Tuning a minibinder against an FHA domain-containing protein

Target, an FHA domain-containing protein from Betaproteobacteria: MSKITITLDDEPVRDVQLVKERTTLGRRPFNDVVLENLAVSGQHACLIQHDLQVLIEDLDSTNGTYVNGRSVKKQKLQNGDTVEIGKFKIKFVDESESEDEAAGPQGLTVSAGFPESAGRSDPSAVLQGYIKVVSGAAIGRELPLTKTVTTFGKPGVAVAAITRSDDNYFVHHVEGVDAPLLNGTAVGKALTPLQPGDQVTLNGTILQFFQR

Starting binder: MSEEEREAELEIVEDLIYFLRNHNFFMSVALDEEDGAYEFSEEDAERIDRKLLRILEELKEELKSQ

Predicted complex (target, then binder):
Amino acid sequence: MSKITITLDDEPVRDVQLVKERTTLGRRPFNDVVLENLAVSGQHACLIQHDLQVLIEDLDSTNGTYVNGRSVKKQKLQNGDTVEIGKFKIKFVDESESEDEAAGPQGLTVSAGFPESAGRSDPSAVLQGYIKVVSGAAIGRELPLTKTVTTFGKPGVAVAAITRSDDNYFVHHVEGVDAPLLNGTAVGKALTPLQPGDQVTLNGTILQFFQR
Amino acid sequence: MSEEEREAELEIVEDLIYFLRNHNFFMSVALDEEDGAYEFSEEDAERIDRKLLRILEELKEELKSQ
């Protein structure tokens, strides 16, 4: 049975045995492993046990998930790997591992079945909000609005936010001299709803909101 | 704006403030003309989240004062 050893600033925090198929890590209390730090997303990452393998998957975290100093989206963990989430260091220990690594050298480190659609929607969420970049260098990129708050733009220049409450989405002007335009009208201080098909223009970049 | 609409908006704003104070439900995307899309740095994300929280708190107070 595998475990993780968690430290913060080189101080031990706790050891956690991996007894579930899916073990969530994040700042919010409903996670299986609660990492109380502002640099950790509320739902940051999860550990997935399948076929005697343990994988770490980043859940579209703000600051990313790192394995041995490299940013990952989804990666198989090996005994002694260090996962970094915010300021936490999480050492993976495979307590079932022996010194005989039979067939391990030819073994796949990551299953070919890992999807490119990381952060994909829950199949039961019928109307998921998205923004699609329709101009500029990021044209064609679709970003699922899976979180309560999504901020976008260029920090220090122009930033807008889209918030979600139940099935409703709202756009906010957060930072910048020029407010975002909602269908050509400047977003003010009032709570401003988004509807499918709406266009948001921020600092010359055009985004379209839709639901599917 | 009707009183019913104002009360509904106030509830939404209060819920968003609650979630932001717990830092539970956010994602950030930087958009750059040369580099395309990438996530905010940790420092920028924290600064921007604090600005949004202040904006929502000001909106809450305005809705209450109407």
């Amino acid at each position: 049975m595998s475990k993780i050893t968690i430290t913060l600033d080189d101080e031990p925090v706790r050891d956690v045995q991996l007894v579930k198929e899916r073990t969530t890590l994040g700042r919010r209390p409903f996670n299986d492993v609660v990492l109380e730090n502002l640099a950790v997303s509320g739902q940051h990452a999860c550990l997935i046990q399948h076929d005697l393998q343990v994988l770490i998957e980043d859940l579209d975290s703000t600051n990313g998930t790192y394995v041995n100093g490299r940013s990952v989206k989804k990666q198989k963990l090996q005994n002694g790997d260090t996962v970094e989430i915010g300021k936490f260091k999480i050492k993976f220990v495979d307590e079932s591992e022996s010194e005989d690594e039979a067939a391990g050298p030819q073994g796949l480190t990551v299953s070919a079945g890992f999807p490119e659609s990381a952060g994909r929607s829950d199949p039961s969420a019928v109307l998921q909000g998205y923004i699609k970049v329709v101009s500029g260098a990021a044209i064609g990129r679709e970003l699922p609005l899976t979180k309560t708050v999504t901020t976008f733009g260029k920090p220090g220049v122009a930033v807008a936010a889209i918030t979600r409450s139940d099935d409703n989405y709202f756009v906010h002007h957060v930072e910048g001299v020029d407010a975002p335009l909602l269908n050509g009208t400047a977003v003010g201080k009032a709570l401003t709803p988004l509807q499918p098909g709406d266009q948001v223009t921020l600092n010359g970049t055009i985004l379209q909101f839709f639901q599917r | 704006m009707s009183e019913e609409e104002r009360e509904a908006e106030l509830e939404i704003v209060e819920d968003l403030i609650y979630f932001l104070r717990n830092h539970n439900f956010f994602m950030s995307v930087a958009l750059d003309e040369e580099d395309g899309a990438y996530e905010f740095s940790e420092e920028d994300a924290e600064r921007i989240d604090r600005k949004l929280l202040r904006i929502l708190e000001e909106l809450k107070e305005e809705l209450k004062s109407q």

All structures and binding effects described here were computed, not measured.

1. Predicted affinity after M27D and L52F improved. In the binder's first strand, Asp27 kept methionine's contact with target Thr150 and reached Lys147, a natural partner for an acid, though a backbone hydrogen bond to Val149 was lost. In the second helix, Phe52 added target Thr163 and Val174 to leucine's contacts with Val149, Ala161 and His172, perhaps filling that surface better. Either swap could have been responsible, and both entered the working design.

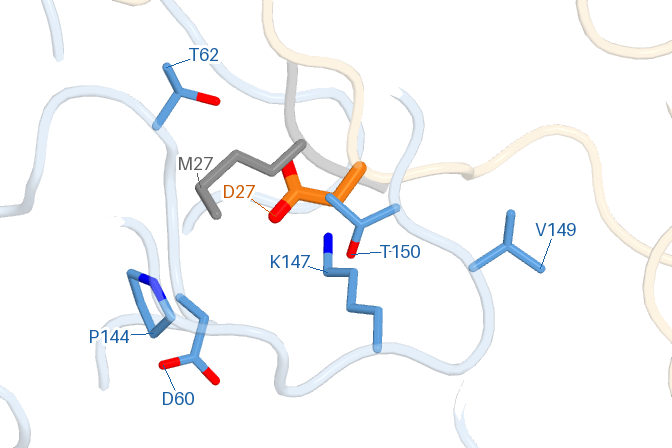
M27D near target Lys147 and Thr150, with the old side chain gray, the new one orange and target residues blue. Here and below, any dashes link polar atoms that lie close in one sampled model; a bond that most other predictions lack is treated as absent in the text.

2. D27T with A37L was worth a look because it left predicted binding about level. Thr27 lost target Lys147, while Leu37, in the binder's second strand, packed against target Arg141 and made a backbone hydrogen bond to Asn63. A loss and a gain may have cancelled. Neither swap was kept.

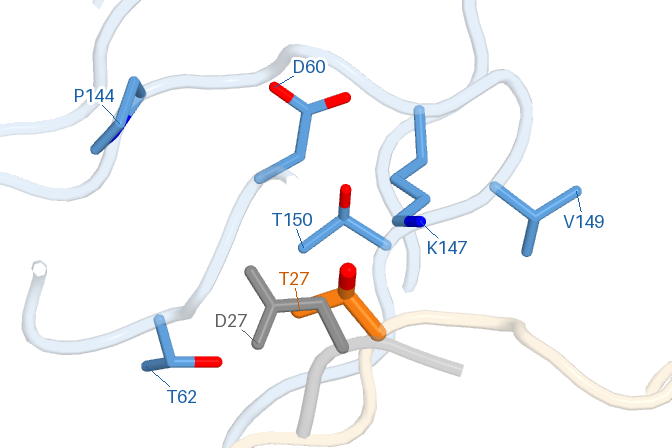
D27T near target Lys147 and Thr150.

3. Modelled binding with F26I, A37L and Y38V improved. Loop residue Ile26 settled against target Val149, which phenylalanine had only grazed. Leu37 reached target Arg141 and Leu143, while position 38 had no lasting contact before or after. The binder shifted, and its Phe25 gained backbone hydrogen bonds to target Thr148 and Val149. Closer nonpolar packing plausibly helped, and all three swaps joined the working design.

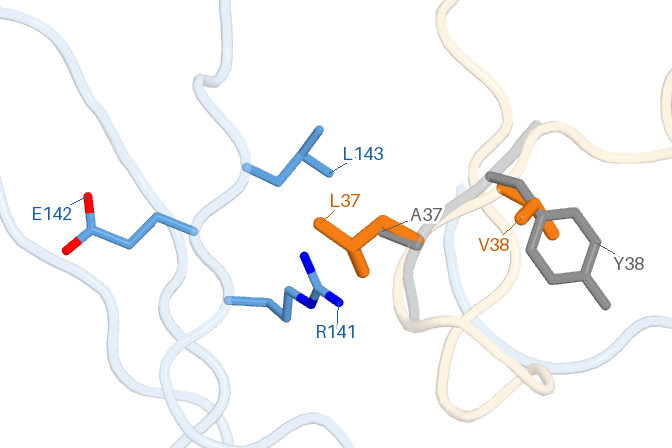
A37L and Y38V, with target Arg141, Glu142 and Leu143.

4. I12V with F40W weakened predicted binding relative to the working design. Val12, in the first helix, still met target Ser165, Phe170 and Leu191. Loop residue Trp40 kept phenylalanine's contacts with target Thr151, Phe152, Pro155 and Val159, and added a hydrogen bond to the Gly153 backbone. However, the binder moved and lost backbone bonds to target Thr148 and Val149, possibly to accommodate the larger ring. Both swaps were dropped.

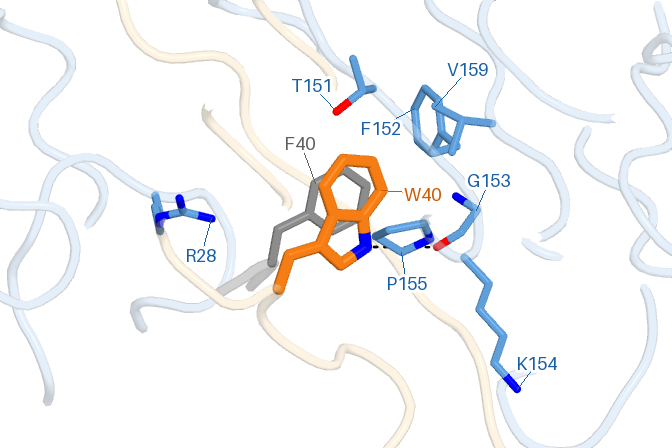
F40W among target Phe152, Gly153, Pro155 and Val159.

5. In the Y18Q and F40L variant, the binder's predicted hold was weaker. Gln18, in the first helix, gave up tyrosine's contact with target Asn37. Leu40 retained only target Pro155, suggesting that leucine could not span the patch the ring had covered. The working design stayed as it was.

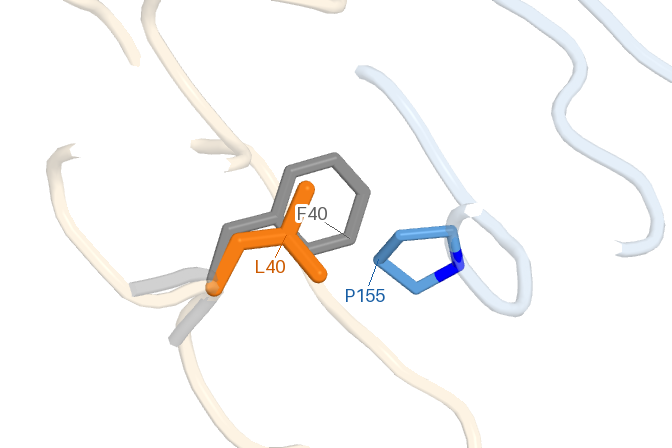
F40L beside target Pro155.

6. When D32E and F40I were applied, computed binding weakened. Loop residue Asp32 had merely brushed target Ala138, and Glu32 found no stable partner. Ile40, like leucine, held only target Pro155, again hinting that this site suited phenylalanine. Neither was carried forward.

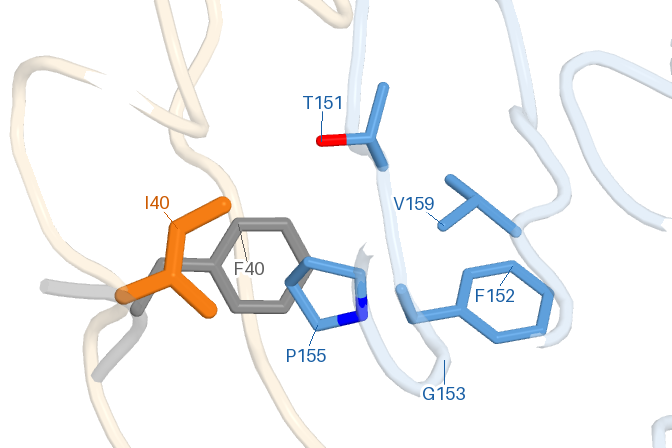
F40I near target Phe152, Pro155 and Val159.

7. Predicted affinity after L16V and F25Y fell. Val16, in the first helix, still touched target Thr163. Tyr25 lost its packing on target Asn63 and its backbone bonds to Thr148 and Val149, and only skimmed Gln43. Neighbouring binder Asp27 also lost backbone bonds, so a loosened strand was one possible cause. The pair was set aside.

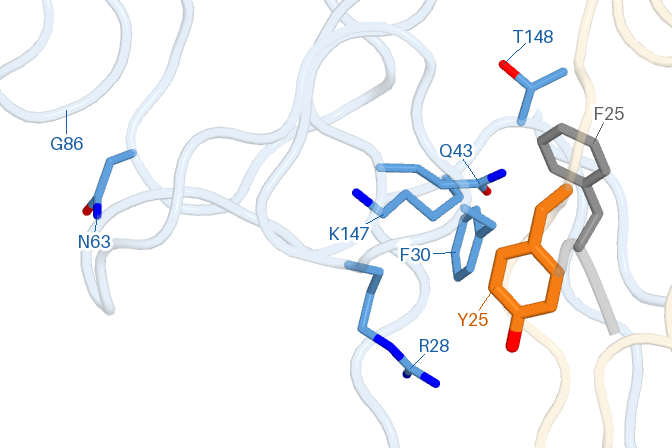
F25Y with target Gln43, Asn63 and Thr148.

8. I12V with F52Y deserved attention because it impaired modelled binding. The shorter Val12 lost target Phe170 this time. Tyr52 kept the ring's packing partners and hydrogen-bonded to target His172, but the binder shifted and its Leu37 left target Leu143. The added bond may not have repaid the lost packing. Both swaps were discarded.

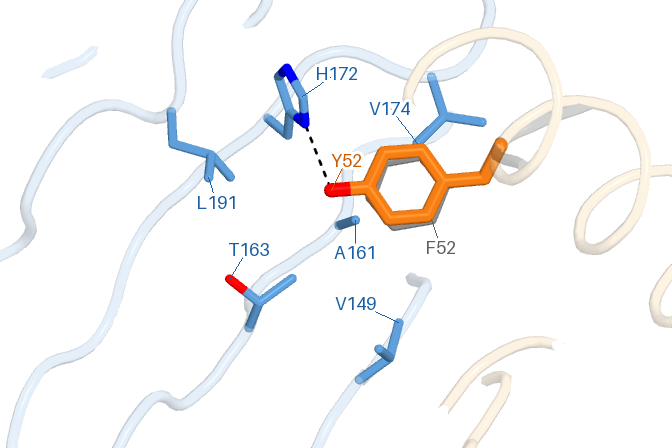
F52Y among target Val149, Ala161, Thr163, His172 and Val174.

9. Computed binding with D27F and D44T worsened. In the working design, Asp27 by now formed a salt bridge with target Lys147. Phe27 spread onto target Thr62 and Leu143 but lost that bridge and a backbone bond to Val149. Thr44, in the second helix, still met target Pro155. Added bulk seemed a poor trade for the polar bonds, and the working design was unchanged.

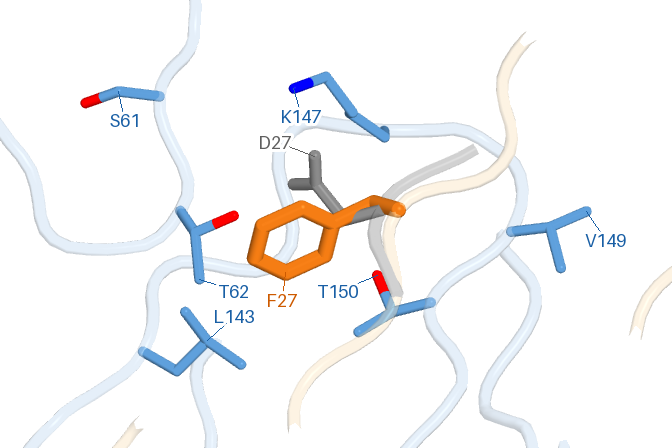
D27F near target Thr62, Leu143 and Lys147.

10. L31K with K51I lowered predicted binding relative to the working design. Lys31, in the first strand, lost leucine's backbone bond to target Gly153 and its packing on Leu207. Ile51, in the second helix, touched target Val174 but could not replace lysine's salt bridge to Glu175. Either loss could have mattered, and neither swap was kept.

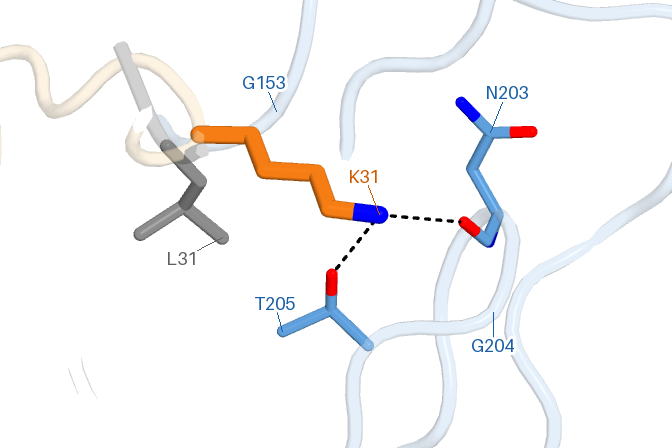
L31K near target Gly153 and Thr205.

11. In the E9S and I48L variant, the modelled grip was weaker. The small Ser9, in the first helix, hardly reached target Leu191, where glutamate had packed. Leu48, in the second helix, kept target Val159 and Glu175 but exchanged Thr151 for Pro155 as the binder shifted. Side-chain length and branching may both have mattered. The swaps were dropped.

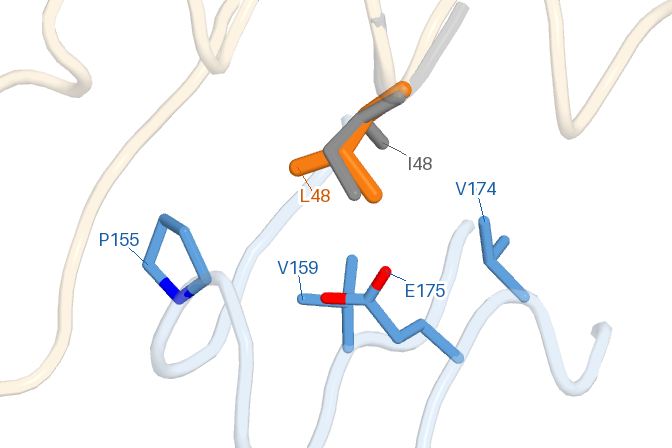
I48L near target Pro155, Val159 and Glu175.

12. When E14A and R47M were applied, predicted binding weakened. Position 14, in the first helix, made no regular target contact in either form. In the second helix, uncharged Met47 lost arginine's salt bridge to target Glu175, the likelier cause. The working design kept its original residues here.

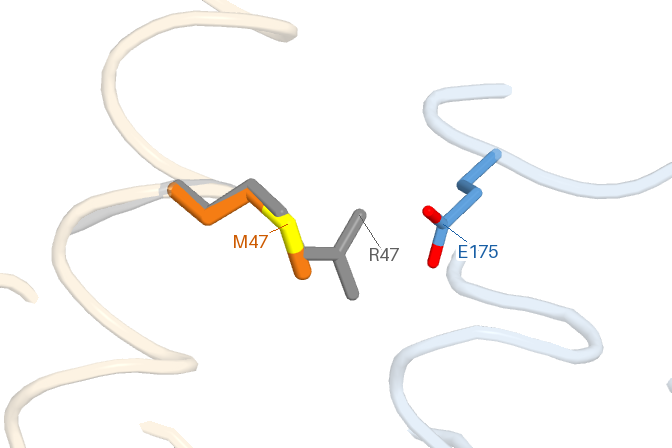
R47M near target Glu175.

13. Predicted affinity after D44F and K51N fell sharply. Phe44 added target Val159 to its Pro155 contact, while the short, neutral Asn51 lost the salt bridge to target Glu175. That echoed step 10, although the contacts alone did not explain so large a drop. Both swaps were discarded.

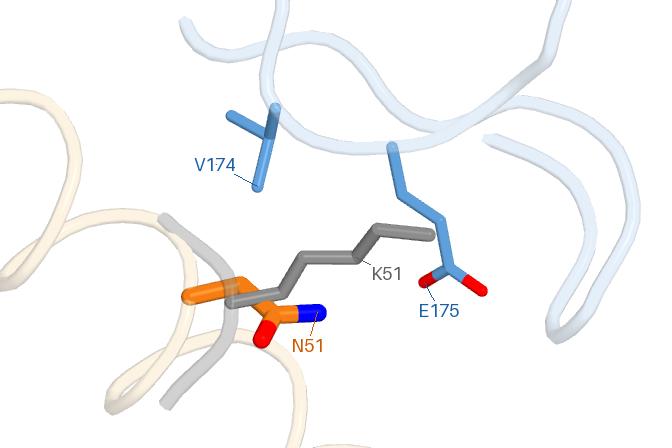
K51N near target Val174 and Glu175.

14. E11D with L20E was worth a look because it greatly impaired computed binding. Both lay in the first helix, where position 11 had no sustained target contact before or after. Glu20 lost leucine's packing on target Val149, and a charge beside that nonpolar side chain was probably unfavorable. Neither swap was retained.

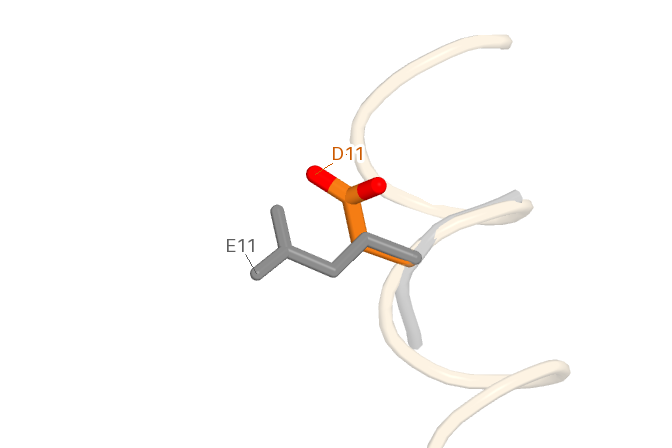
E11D, with no target residue close enough to be drawn.

15. Modelled binding with F25E and V29I improved. Glu25 lay against target Lys147, a compatible charge, and lacked the backbone bonds to Thr148 and Val149, so those were evidently dispensable here. In the first strand, Ile29 kept valine's backbone bonds to target Thr151 and Gly153 and its Leu143 contact, and also reached Thr62. Binder Asp35 gained a salt bridge to target Lys87. The swaps entered the working design together, their contributions unseparated.

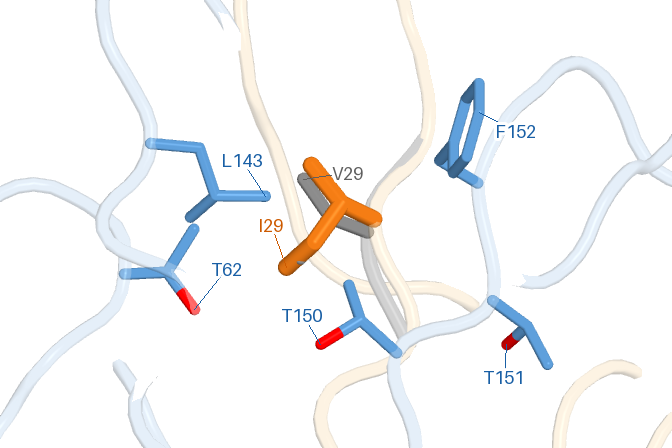
V29I among target Thr62, Leu143 and Thr151.

16. F19I with L59Y left predicted binding about level with the working design. Ile19, in the first helix, kept target Thr148 but lost Val149, while Tyr59, in the second, packed more fully on target Lys189 and Ala190. Binder Glu25 regained the backbone bonds but left target Lys147. The changes may have balanced, and neither swap was kept.

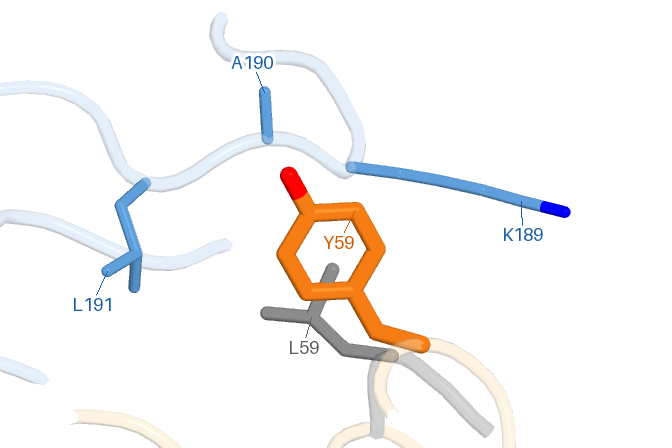
L59Y beside target Lys189, Ala190 and Leu191.

The best design came from step 15 and carried F25E, F26I, M27D, V29I, A37L, Y38V and L52F. It was predicted to bind far better than the starting binder.

Final binder: MSEEEREAELEIVEDLIYFLRNHNEIDSIALDEEDGLVEFSEEDAERIDRKFLRILEELKEELKSQ

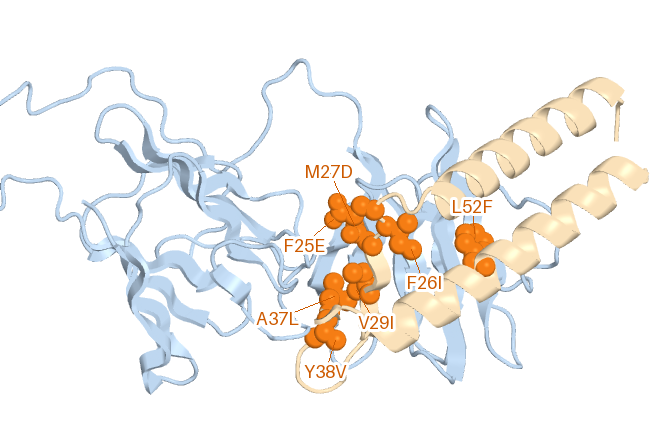
The whole final complex, with the target pale blue, the binder pale orange and side chains that differ from the start as orange spheres.

The predictions favored a binder whose positions 27, 29 and 31 paired, backbone to backbone, with target Val149, Thr151 and Gly153. Around that strand, they favored aliphatic side chains at binder positions 26, 29, 31 and 37, and nonpolar helix packing from Ile12, Leu16 and Ile48. Phenylalanine suited position 40, against target Phe152 and Pro155, and position 52, between target Val149 and Val174. The favored charges were acids at 25 and 27, near target Lys147, and bases at 47 and 51, facing target Glu175.

The predictions argued against resizing Phe40, adding a hydroxyl to Phe52, putting a charge at 20 or 31, or neutralizing 47 or 51. Since swaps always came in groups, each single-position preference remained an inference.